# Fitting an antibody Fv to the sulfur carrier protein ThiS

The only phenylalanine in the sulfur carrier protein ThiS sits at the end of a strand, just after an arginine and a glutamate and just before a proline. This mix of charged and nonpolar side chains, together with a nearby helix and the N-terminus, made up the site considered here.

Target sequence: MHITLNGEAREFPLQTTVVELLETLGYQGKRVAVERNGEIVPKSKHGDTLLDDGDQIEIVVAVGGG

Starting Fv: VH: QVQLVESGGVVVQPGGSLRLSCAASGFTLSNDWLHWVRQAPGKGLEWVSLITVVLNRIHYSDSVKGRFTISRDNSKNSLYLQMNSLRTEDTALYYCAKTDPEILTFFALDAWGQGTLVTVSS VL: QSVLTQPPSASGTPGQRVTISCSGSSANSGRNFVNWYQHLPGTAPKLLIYSNDKRSSGVPDRFSGSKSGTSASLAISGLQSEDEADYYCAAQDENSTPVFGGGTKLTVL

Here is the predicted structure of the unmutated complex.
Amino acid sequence: MHITLNGEAREFPLQTTVVELLETLGYQGKRVAVERNGEIVPKSKHGDTLLDDGDQIEIVVAVGGG
Amino acid sequence: QVQLVESGGVVVQPGGSLRLSCAASGFTLSNDWLHWVRQAPGKGLEWVSLITVVLNRIHYSDSVKGRFTISRDNSKNSLYLQMNSLRTEDTALYYCAKTDPEILTFFALDAWGQGTLVTVSS
Amino acid sequence: QSVLTQPPSASGTPGQRVTISCSGSSANSGRNFVNWYQHLPGTAPKLLIYSNDKRSSGVPDRFSGSKSGTSASLAISGLQSEDEADYYCAAQDENSTPVFGGGTKLTVL
């Protein structure tokens, strides 16, 4: 499965979820915002949202206020 | 130093069963995508199976689906391949291999063991 | 049913540039990354190139990869006798299943 992650092409196996993507990238326990094809994926849906071939994924680490 | 060491390859009869082991050192096996790849005598490389990092999702090639089972034991830092209903065409050198998590491409196998030979013959 | 096709053999002399091709289809090499492996007999395979054109750690820059459409190429410049090996391209097929090409035996004359 071929996706775009923060503007870079990446490959993952079929049935990869948003939670698996985040943990593979080392974001477990971090506050992140995930957009899939321009729409926010709520944290409650990370475990249930499968990536599809051609998905455009944006991940932004939430920084504490400043 | 990253090392993968396969074991368990022996001569076995058709219809038999065999479990291969892959012991990992120099890294925590639970953090990597893990594969089995094989090479039959005089043939090229053939991907066999994958187990993923987080959800332990499992993928098999069609040639082994239903007969082989990949598994991981994190307490022993080891990967296994249970092979059942063995056929002569399963004769091969079996490698375990892994993907560097930082590469973020699951089929970029950057570390391999030296292989363990399975011979299926009567 | 998707196949990555490589020539079964290639040859060159020391110092020469050699190119090994890998032909696929829009369903595999055309839409997916191509990786390249070197396999010296009696040793473990070694990742040379990942994601079409990125060299793996420790791989000399005389190895390079490229992809155009459904075709990928591994180029070896400044050929050395130790480059004599089998070379495999690899990609996902139409079902996102990992597959290897048939392999190319490179002989250094």

All structures were computed rather than measured, so read every change in binding as a prediction. Numbering is sequential along each chain, not by an antibody scheme. Binder residues carry VH or VL, and unprefixed residues belong to ThiS. A script chose the mutations, and each mutant was built on and compared with the running best, initially the starting Fv.

## 1. VH W33Y, VH F106Y

Two aromatics, in CDR-H1 and CDR-H3, became tyrosines. Their original contacts were unknown because the starting Fv could not be placed reliably on ThiS. The mutant was predicted to bind about as well and was not kept. VH Tyr33 lay against Pro13 and Thr24, and VH Tyr106 against Glu11, Phe12 and Pro13, but these contacts brought no clear advantage.

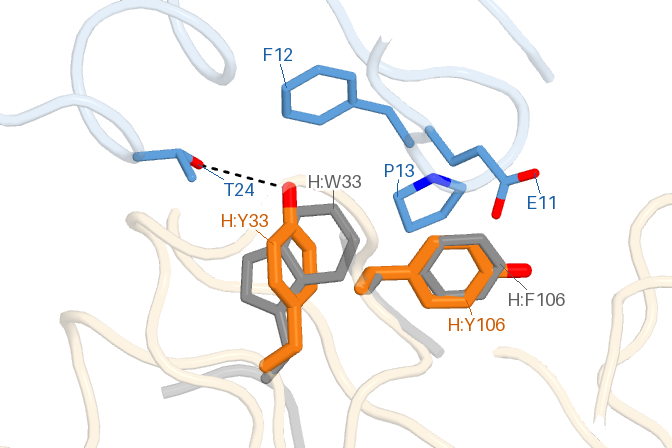
VH W33Y and VH F106Y, with old side chains in gray, new ones in orange, and target Glu11, Phe12, Pro13 and Thr24 in blue. These views use one predicted model apiece and draw its polar contacts as dashes; the text goes by what most predictions agree on, which may be fewer bonds.

## 2. VL Q92A

VL Gln92 in CDR-L3, its partners unknown, was trimmed to alanine. Predicted binding was essentially unchanged, and the starting Fv stayed. The pose remained uncertain, with no sign that the amide mattered in this background.

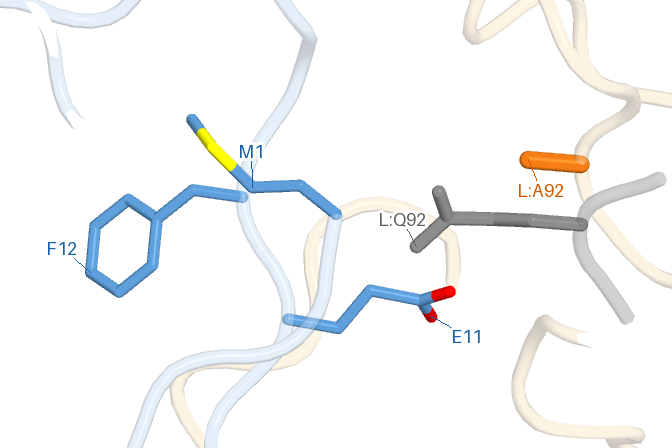
VL Q92A with target Met1, Glu11 and Phe12.

## 3. VL Q92E

The same glutamine became glutamate, similar in shape but charged. This mutant was predicted to bind worse and gave no dependable pose. Since alanine had been tolerated, the added charge may have been unwelcome near an acidic target.

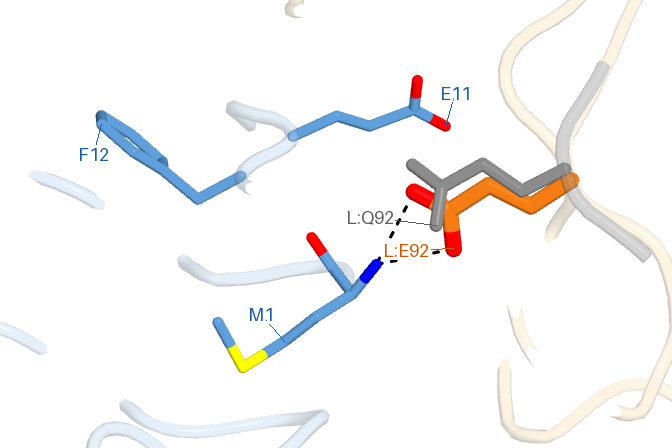
VL Q92E with target Met1, Glu11 and Phe12.

## 4. VH I103P, VL F33L, VL N95Y, VL S96A

These mutations spanned CDR-H3, CDR-L1 and CDR-L3, at positions without established contacts. Together they were predicted to make the Fv bind worse. Proline could have restricted CDR-H3, but without a reliable pose no single change could be blamed.

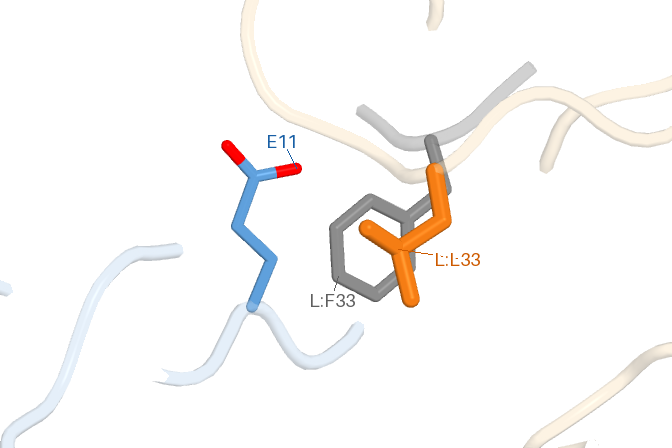
VL F33L near target Glu11, with the old binder laid onto the new pose.

## 5. VH V53T, VH L55F, VH F106Y, VL Q92F

Two CDR-H2 residues changed along with one in each CDR3, again with no known starting contacts. The combination was predicted to bind worse. Its placement on ThiS was unresolved, so contacts offered no explanation.

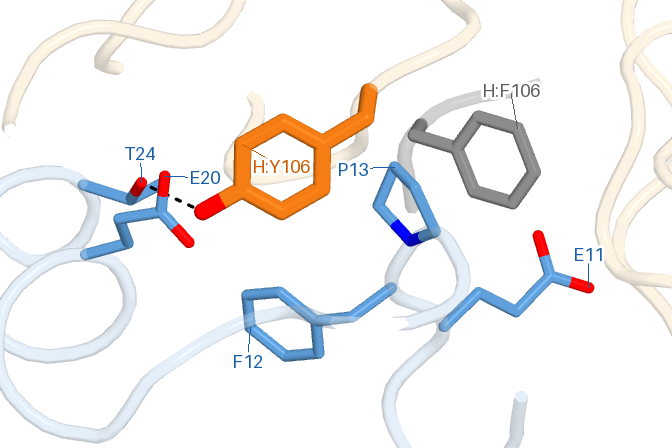
VH F106Y with target Glu11, Phe12, Pro13, Glu20 and Thr24.

## 6. VH L55F

VH Leu55 in CDR-H2, whose contacts were undefined, became phenylalanine on its own. The mutant was predicted to bind better and became the running best. It had a credible pose, with VH Phe55 resting on Val19, Glu20 and Glu23 of the target helix. The broad ring probably covered the valine and the nonpolar stems of the glutamates. Its companions in mutant 5 had apparently masked this benefit.

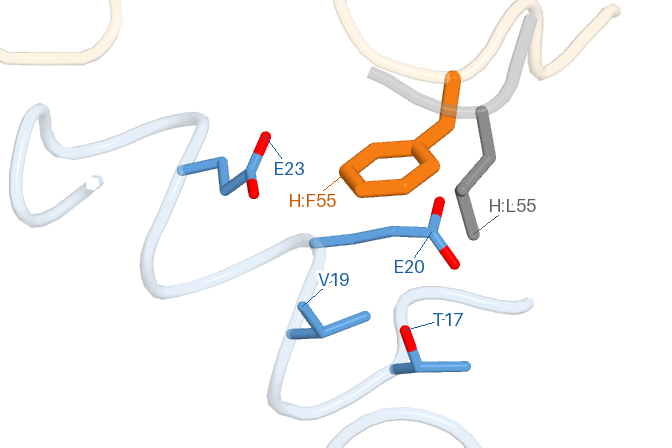
VH L55F with target Thr17, Val19, Glu20 and Glu23.

## 7. VH F55E

Glutamate replaced the ring lying on Val19, Glu20 and Glu23. The Fv was predicted to bind worse, and its pose became uncertain. A carboxylate would plausibly cover less of the valine while repelling both target glutamates.

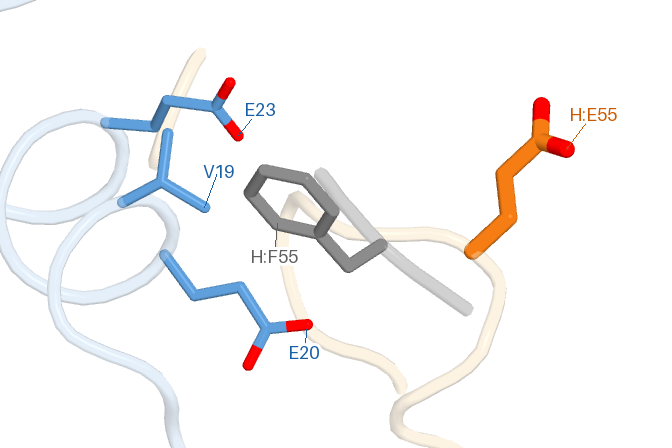
VH F55E with target Val19, Glu20 and Glu23.

## 8. VH W33H

In the running best, VH Trp33 touched Phe12, Pro13 and Thr24. With histidine there, the mutant was predicted to bind far worse and could not be placed reliably. The smaller, more polar ring was probably a poor cover for this largely nonpolar patch.

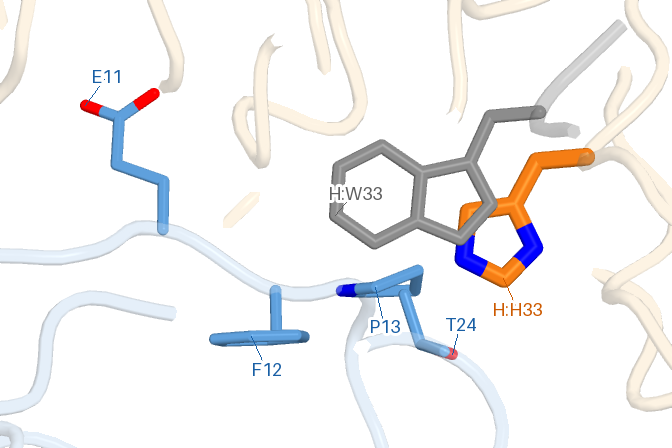
VH W33H with target Glu11, Phe12, Pro13 and Thr24.

## 9. VH T52S, VH F55N, VH P101K, VL S96M

VH Thr52 had grazed Pro13, VH Phe55 had covered the helix, and VL Ser96 had touched Leu14. VH Pro101 had met Thr24 and hydrogen-bonded through its backbone to Arg10. The mutant was predicted to bind far worse, with no trustworthy pose. Losing the ring and bringing lysine near Arg10 were both plausible causes, though neither was isolated.

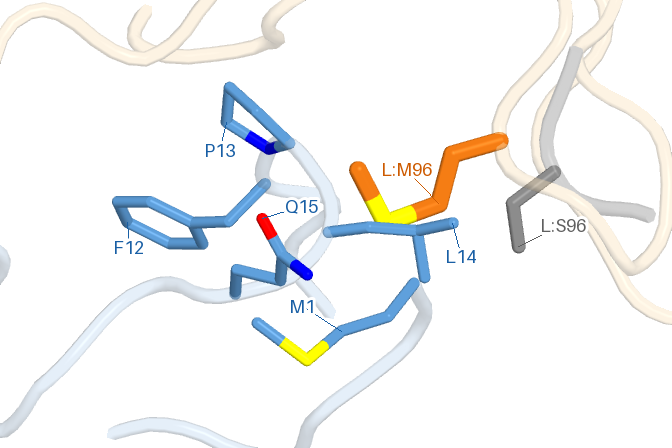
VL S96M near target Met1, Phe12, Pro13, Leu14 and Gln15, with the mutant laid onto the earlier design's pose.

## 10. VH N31R, VH T105A

Both original residues hydrogen-bonded to the target backbone, VH Asn31 of CDR-H1 at Thr24 and VH Thr105 of CDR-H3 at Glu11. The double mutant was predicted to bind worse and lacked a settled pose. Alanine has no hydroxyl and arginine is much longer than asparagine, so either bond may have been lost.

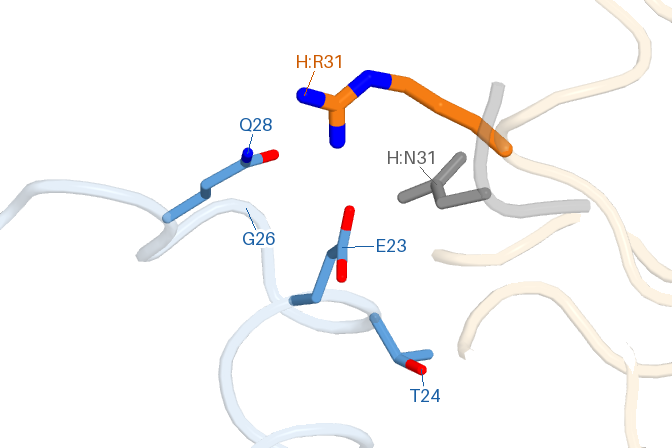
VH N31R with target Glu23, Thr24, Gly26 and Gln28.

## 11. VH H59R

VH His59 in CDR-H2 lay against Leu14 and hydrogen-bonded to its backbone. The arginine version was predicted to bind worse, and its placement was unclear. Although positive charge might seem suited to an acidic target, a long, flexible side chain probably could not reproduce histidine's compact fit.

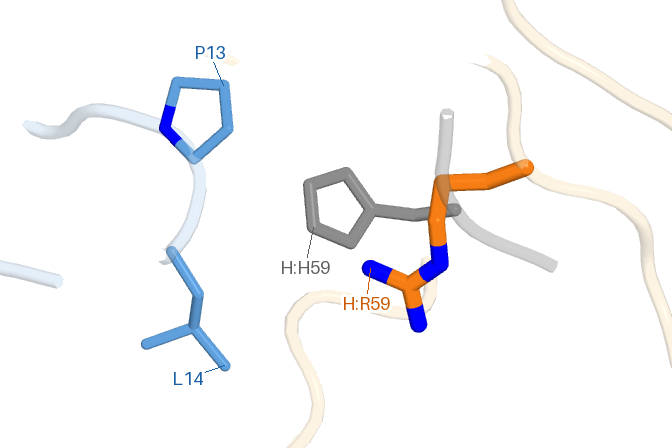
VH H59R with target Pro13 and Leu14.

## 12. VH L104D, VL N32F

VH Leu104 in CDR-H3 had made a backbone hydrogen bond to Arg10, while VL Asn32 in CDR-L1 had only brushed Glu11. This mutant was predicted to bind far better and became the running best.

VH Asp104 lay against Arg10 and bonded backbone to backbone with Glu11, while VL Phe32 covered Met1 and His2. The VH Ile103 backbone gained a hydrogen bond to Arg10, and VH Thr105 gained one to Glu11, although VH Pro101 left Thr24 and VH Glu102 left Leu25. An acid beside arginine and a ring over the N-terminal strand could both have helped, but their contributions were not separated.

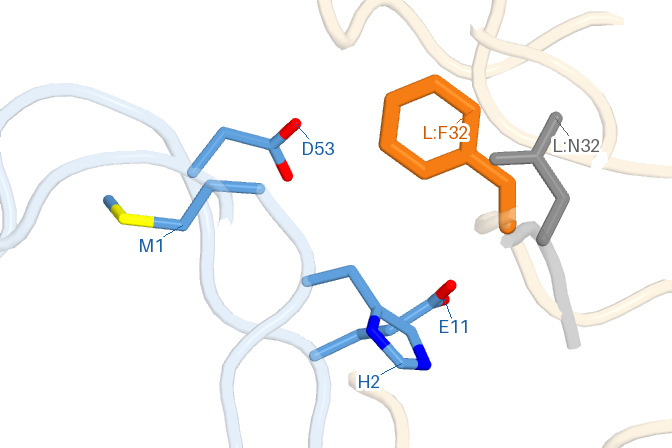
VL N32F with target Met1, His2, Glu11 and Asp53.

## 13. VH F106K, VL Q92M

VH Phe106 had rested on Glu11, Phe12 and Pro13, and VL Gln92 had hydrogen-bonded to Glu11 and the Met1 backbone. With both replaced, the Fv was predicted to bind far worse and lost its defined pose. Lysine offers no aromatic face and methionine no amide, so the center of the interface may have suffered twice.

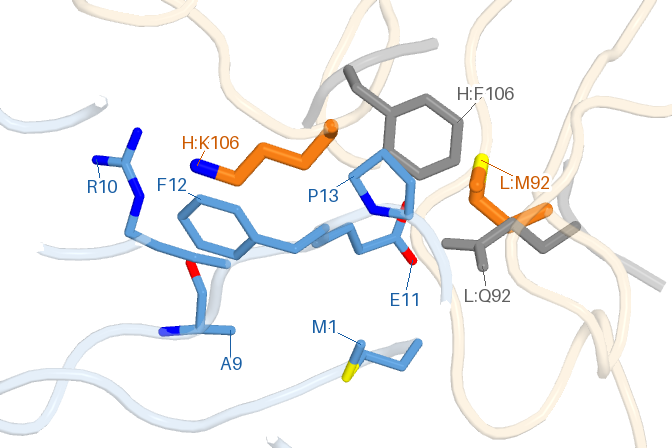
VH F106K and VL Q92M near target Met1 and Ala9 through Pro13, with the mutant laid onto the earlier design's pose.

## 14. VH W33Y, VH V53P, VH E102L, VL F33L

VH Trp33 had touched Phe12 and Thr24, VH Val53 had no stable partner, and VH Glu102 had skimmed Arg10. VL Phe33 had lain along Ala9, Arg10 and Glu11, with a backbone hydrogen bond to Glu11. Predicted to bind better, this mutant became the running best.

VH Tyr33 met Pro13 and Thr24, and VH Pro53 grazed Thr24. VH Leu102 reached Leu25 and bonded through its backbone to Arg10, while VL Leu33 kept just the Glu11 contacts. Elsewhere, VL Arg31 settled against His2, but VH Leu50 left Pro13 and VH Val54 left Glu23. The new leucine pairing was a plausible source of improvement, though no mutation could be credited alone.

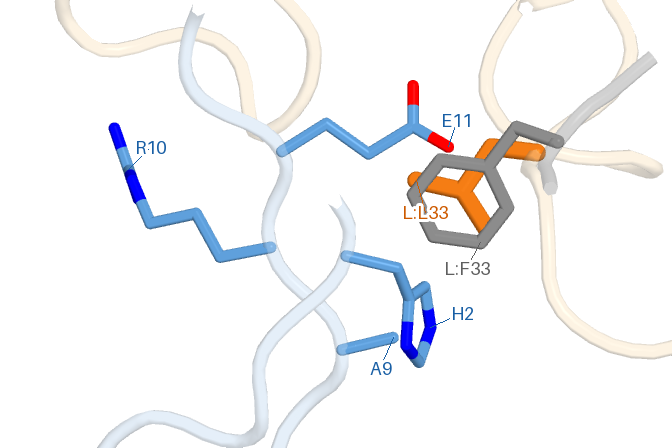
VL F33L with target His2, Ala9, Arg10 and Glu11.

## 15. VH D104M, VL Q92E, VL N95L, VL S96E

VH Asp104 had paired with the Glu11 backbone, and VL Gln92 had bridged Met1 and Glu11. VL Ser96 and, faintly, VL Asn95 had touched Leu14. The mutant was predicted to bind far worse.

VH Met104 kept the backbone pairing and added contacts with Glu8 and Arg10, while VL Leu95 still only brushed Leu14. Both new glutamates bonded to the Met1 backbone, but VL Glu92 sat near Glu11 and VL Glu96 near Asp53. VH Leu102 also lost its Arg10 bond, and VL Phe32 left Met1. Charge repulsion probably outweighed the added contacts, consistent with mutant 3.

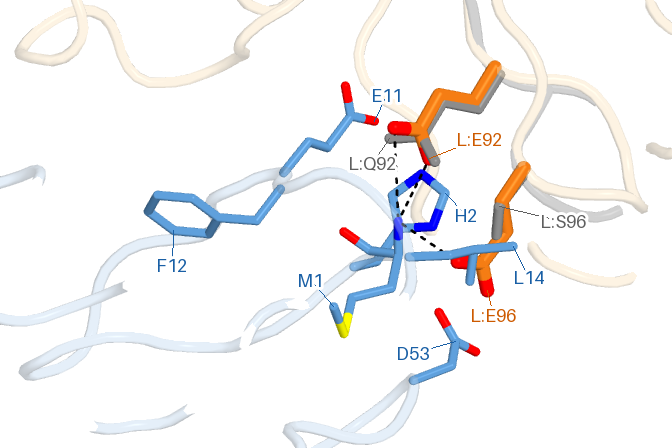
VL Q92E and VL S96E with target Met1, His2, Glu11, Phe12, Leu14 and Asp53.

## 16. VL T97G

VL Thr97 in CDR-L3 had no lasting contact with ThiS. The glycine mutant was predicted to bind far worse. Glycine made no steady contact either, but neighboring VL Ser96 lost its hold on Leu14. Threonine may have supported the loop's shape, since the contact change alone hardly explained so large an effect.

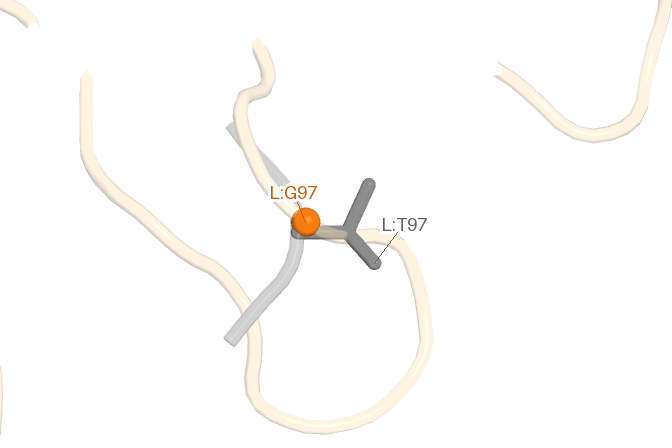
VL T97G, with no target residue close enough to be drawn.

## 17. VL G30E, VL Q92A

VL Gly30 in CDR-L1 had no regular partner, whereas VL Gln92 bonded to Met1 and Glu11. This pair of mutations was predicted to make the Fv bind worse.

VL Glu30 found no partner, and VL Ala92 made only a backbone bond to His2. VL Arg31 lost its His2 contacts and VH His59 its Leu14 bond, although VH Asp104 and VL Leu33 gained packing around Arg10. Alanine had been neutral in mutant 2, so either the glutamine mattered more in the developed interface or replacing glycine disturbed CDR-L1.

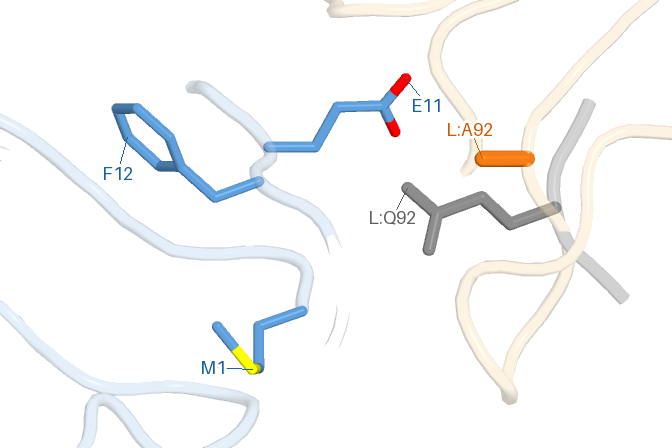
VL Q92A with target Met1, Glu11 and Phe12.

## 18. VH F107A

VH Phe107 in CDR-H3, which had no persistent target contact, was cut back to alanine. The mutant was predicted to bind about equally well and was not kept. Alanine also stayed clear of ThiS. VL Gln92 gained packing against Glu11 and VL Ser96 against Pro13, while VL Phe32 left Met1. The removed ring apparently contributed little.

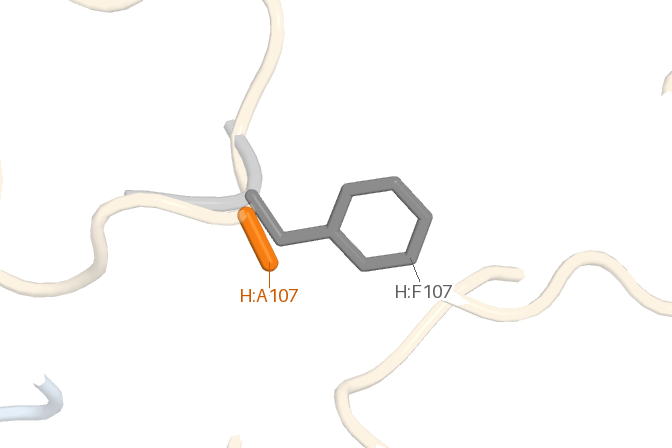
VH F107A, with no target residue near enough to be shown.

## What the predictions favored for ThiS

The best design was mutant 14, carrying VH W33Y, V53P, L55F, E102L and L104D with VL N32F and F33L. It was predicted to bind far better than the starting Fv, though confidence in its modeled interface was only moderate.

Final Fv: VH: QVQLVESGGVVVQPGGSLRLSCAASGFTLSNDYLHWVRQAPGKGLEWVSLITPVFNRIHYSDSVKGRFTISRDNSKNSLYLQMNSLRTEDTALYYCAKTDPLIDTFFALDAWGQGTLVTVSS VL: QSVLTQPPSASGTPGQRVTISCSGSSANSGRFLVNWYQHLPGTAPKLLIYSNDKRSSGVPDRFSGSKSGTSASLAISGLQSEDEADYYCAAQDENSTPVFGGGTKLTVL

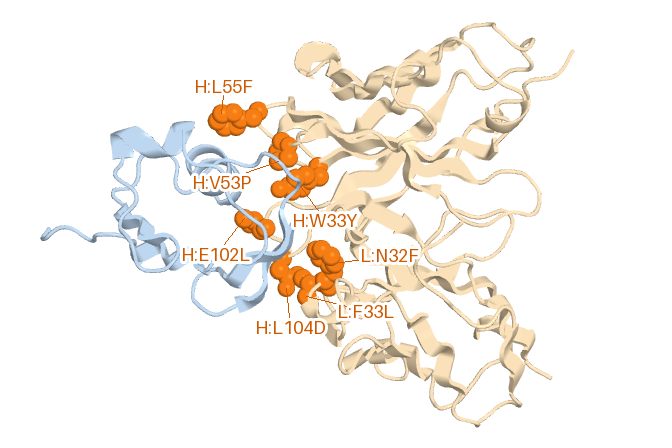
The whole final complex, with ThiS in pale blue, the Fv in pale orange, and side chains that differ from the start as orange spheres.

The predictions favored aromatic cover across the site: VH Phe55 on the helix, VH Phe106 over Glu11 through Pro13, and tyrosine or tryptophan at VH 33 beside Thr24. VL Phe32 on Met1 and His2, VH Leu102 on Leu25 and VH Asp104 near Arg10 also fitted, although each arrived with other mutations.

Polar contacts appeared to set the alignment. The backbone of VH 101 through 104 engaged Arg10 and Glu11, while the hydroxyl-bearing VH Thr105 and neutral VL Gln92 bonded to Glu11, and compact VH His59 held Leu14. Salt bridges joined VH Arg57 to Glu20 and VL Arg31 to Asp53.

The predictions argued against acids facing target acids, at VH 55, VL 92 and possibly VL 96. They also disfavored histidine at VH 33, arginine at VH 59, and glycine at VL 97, a position that seemed to support the interface without steadily touching ThiS.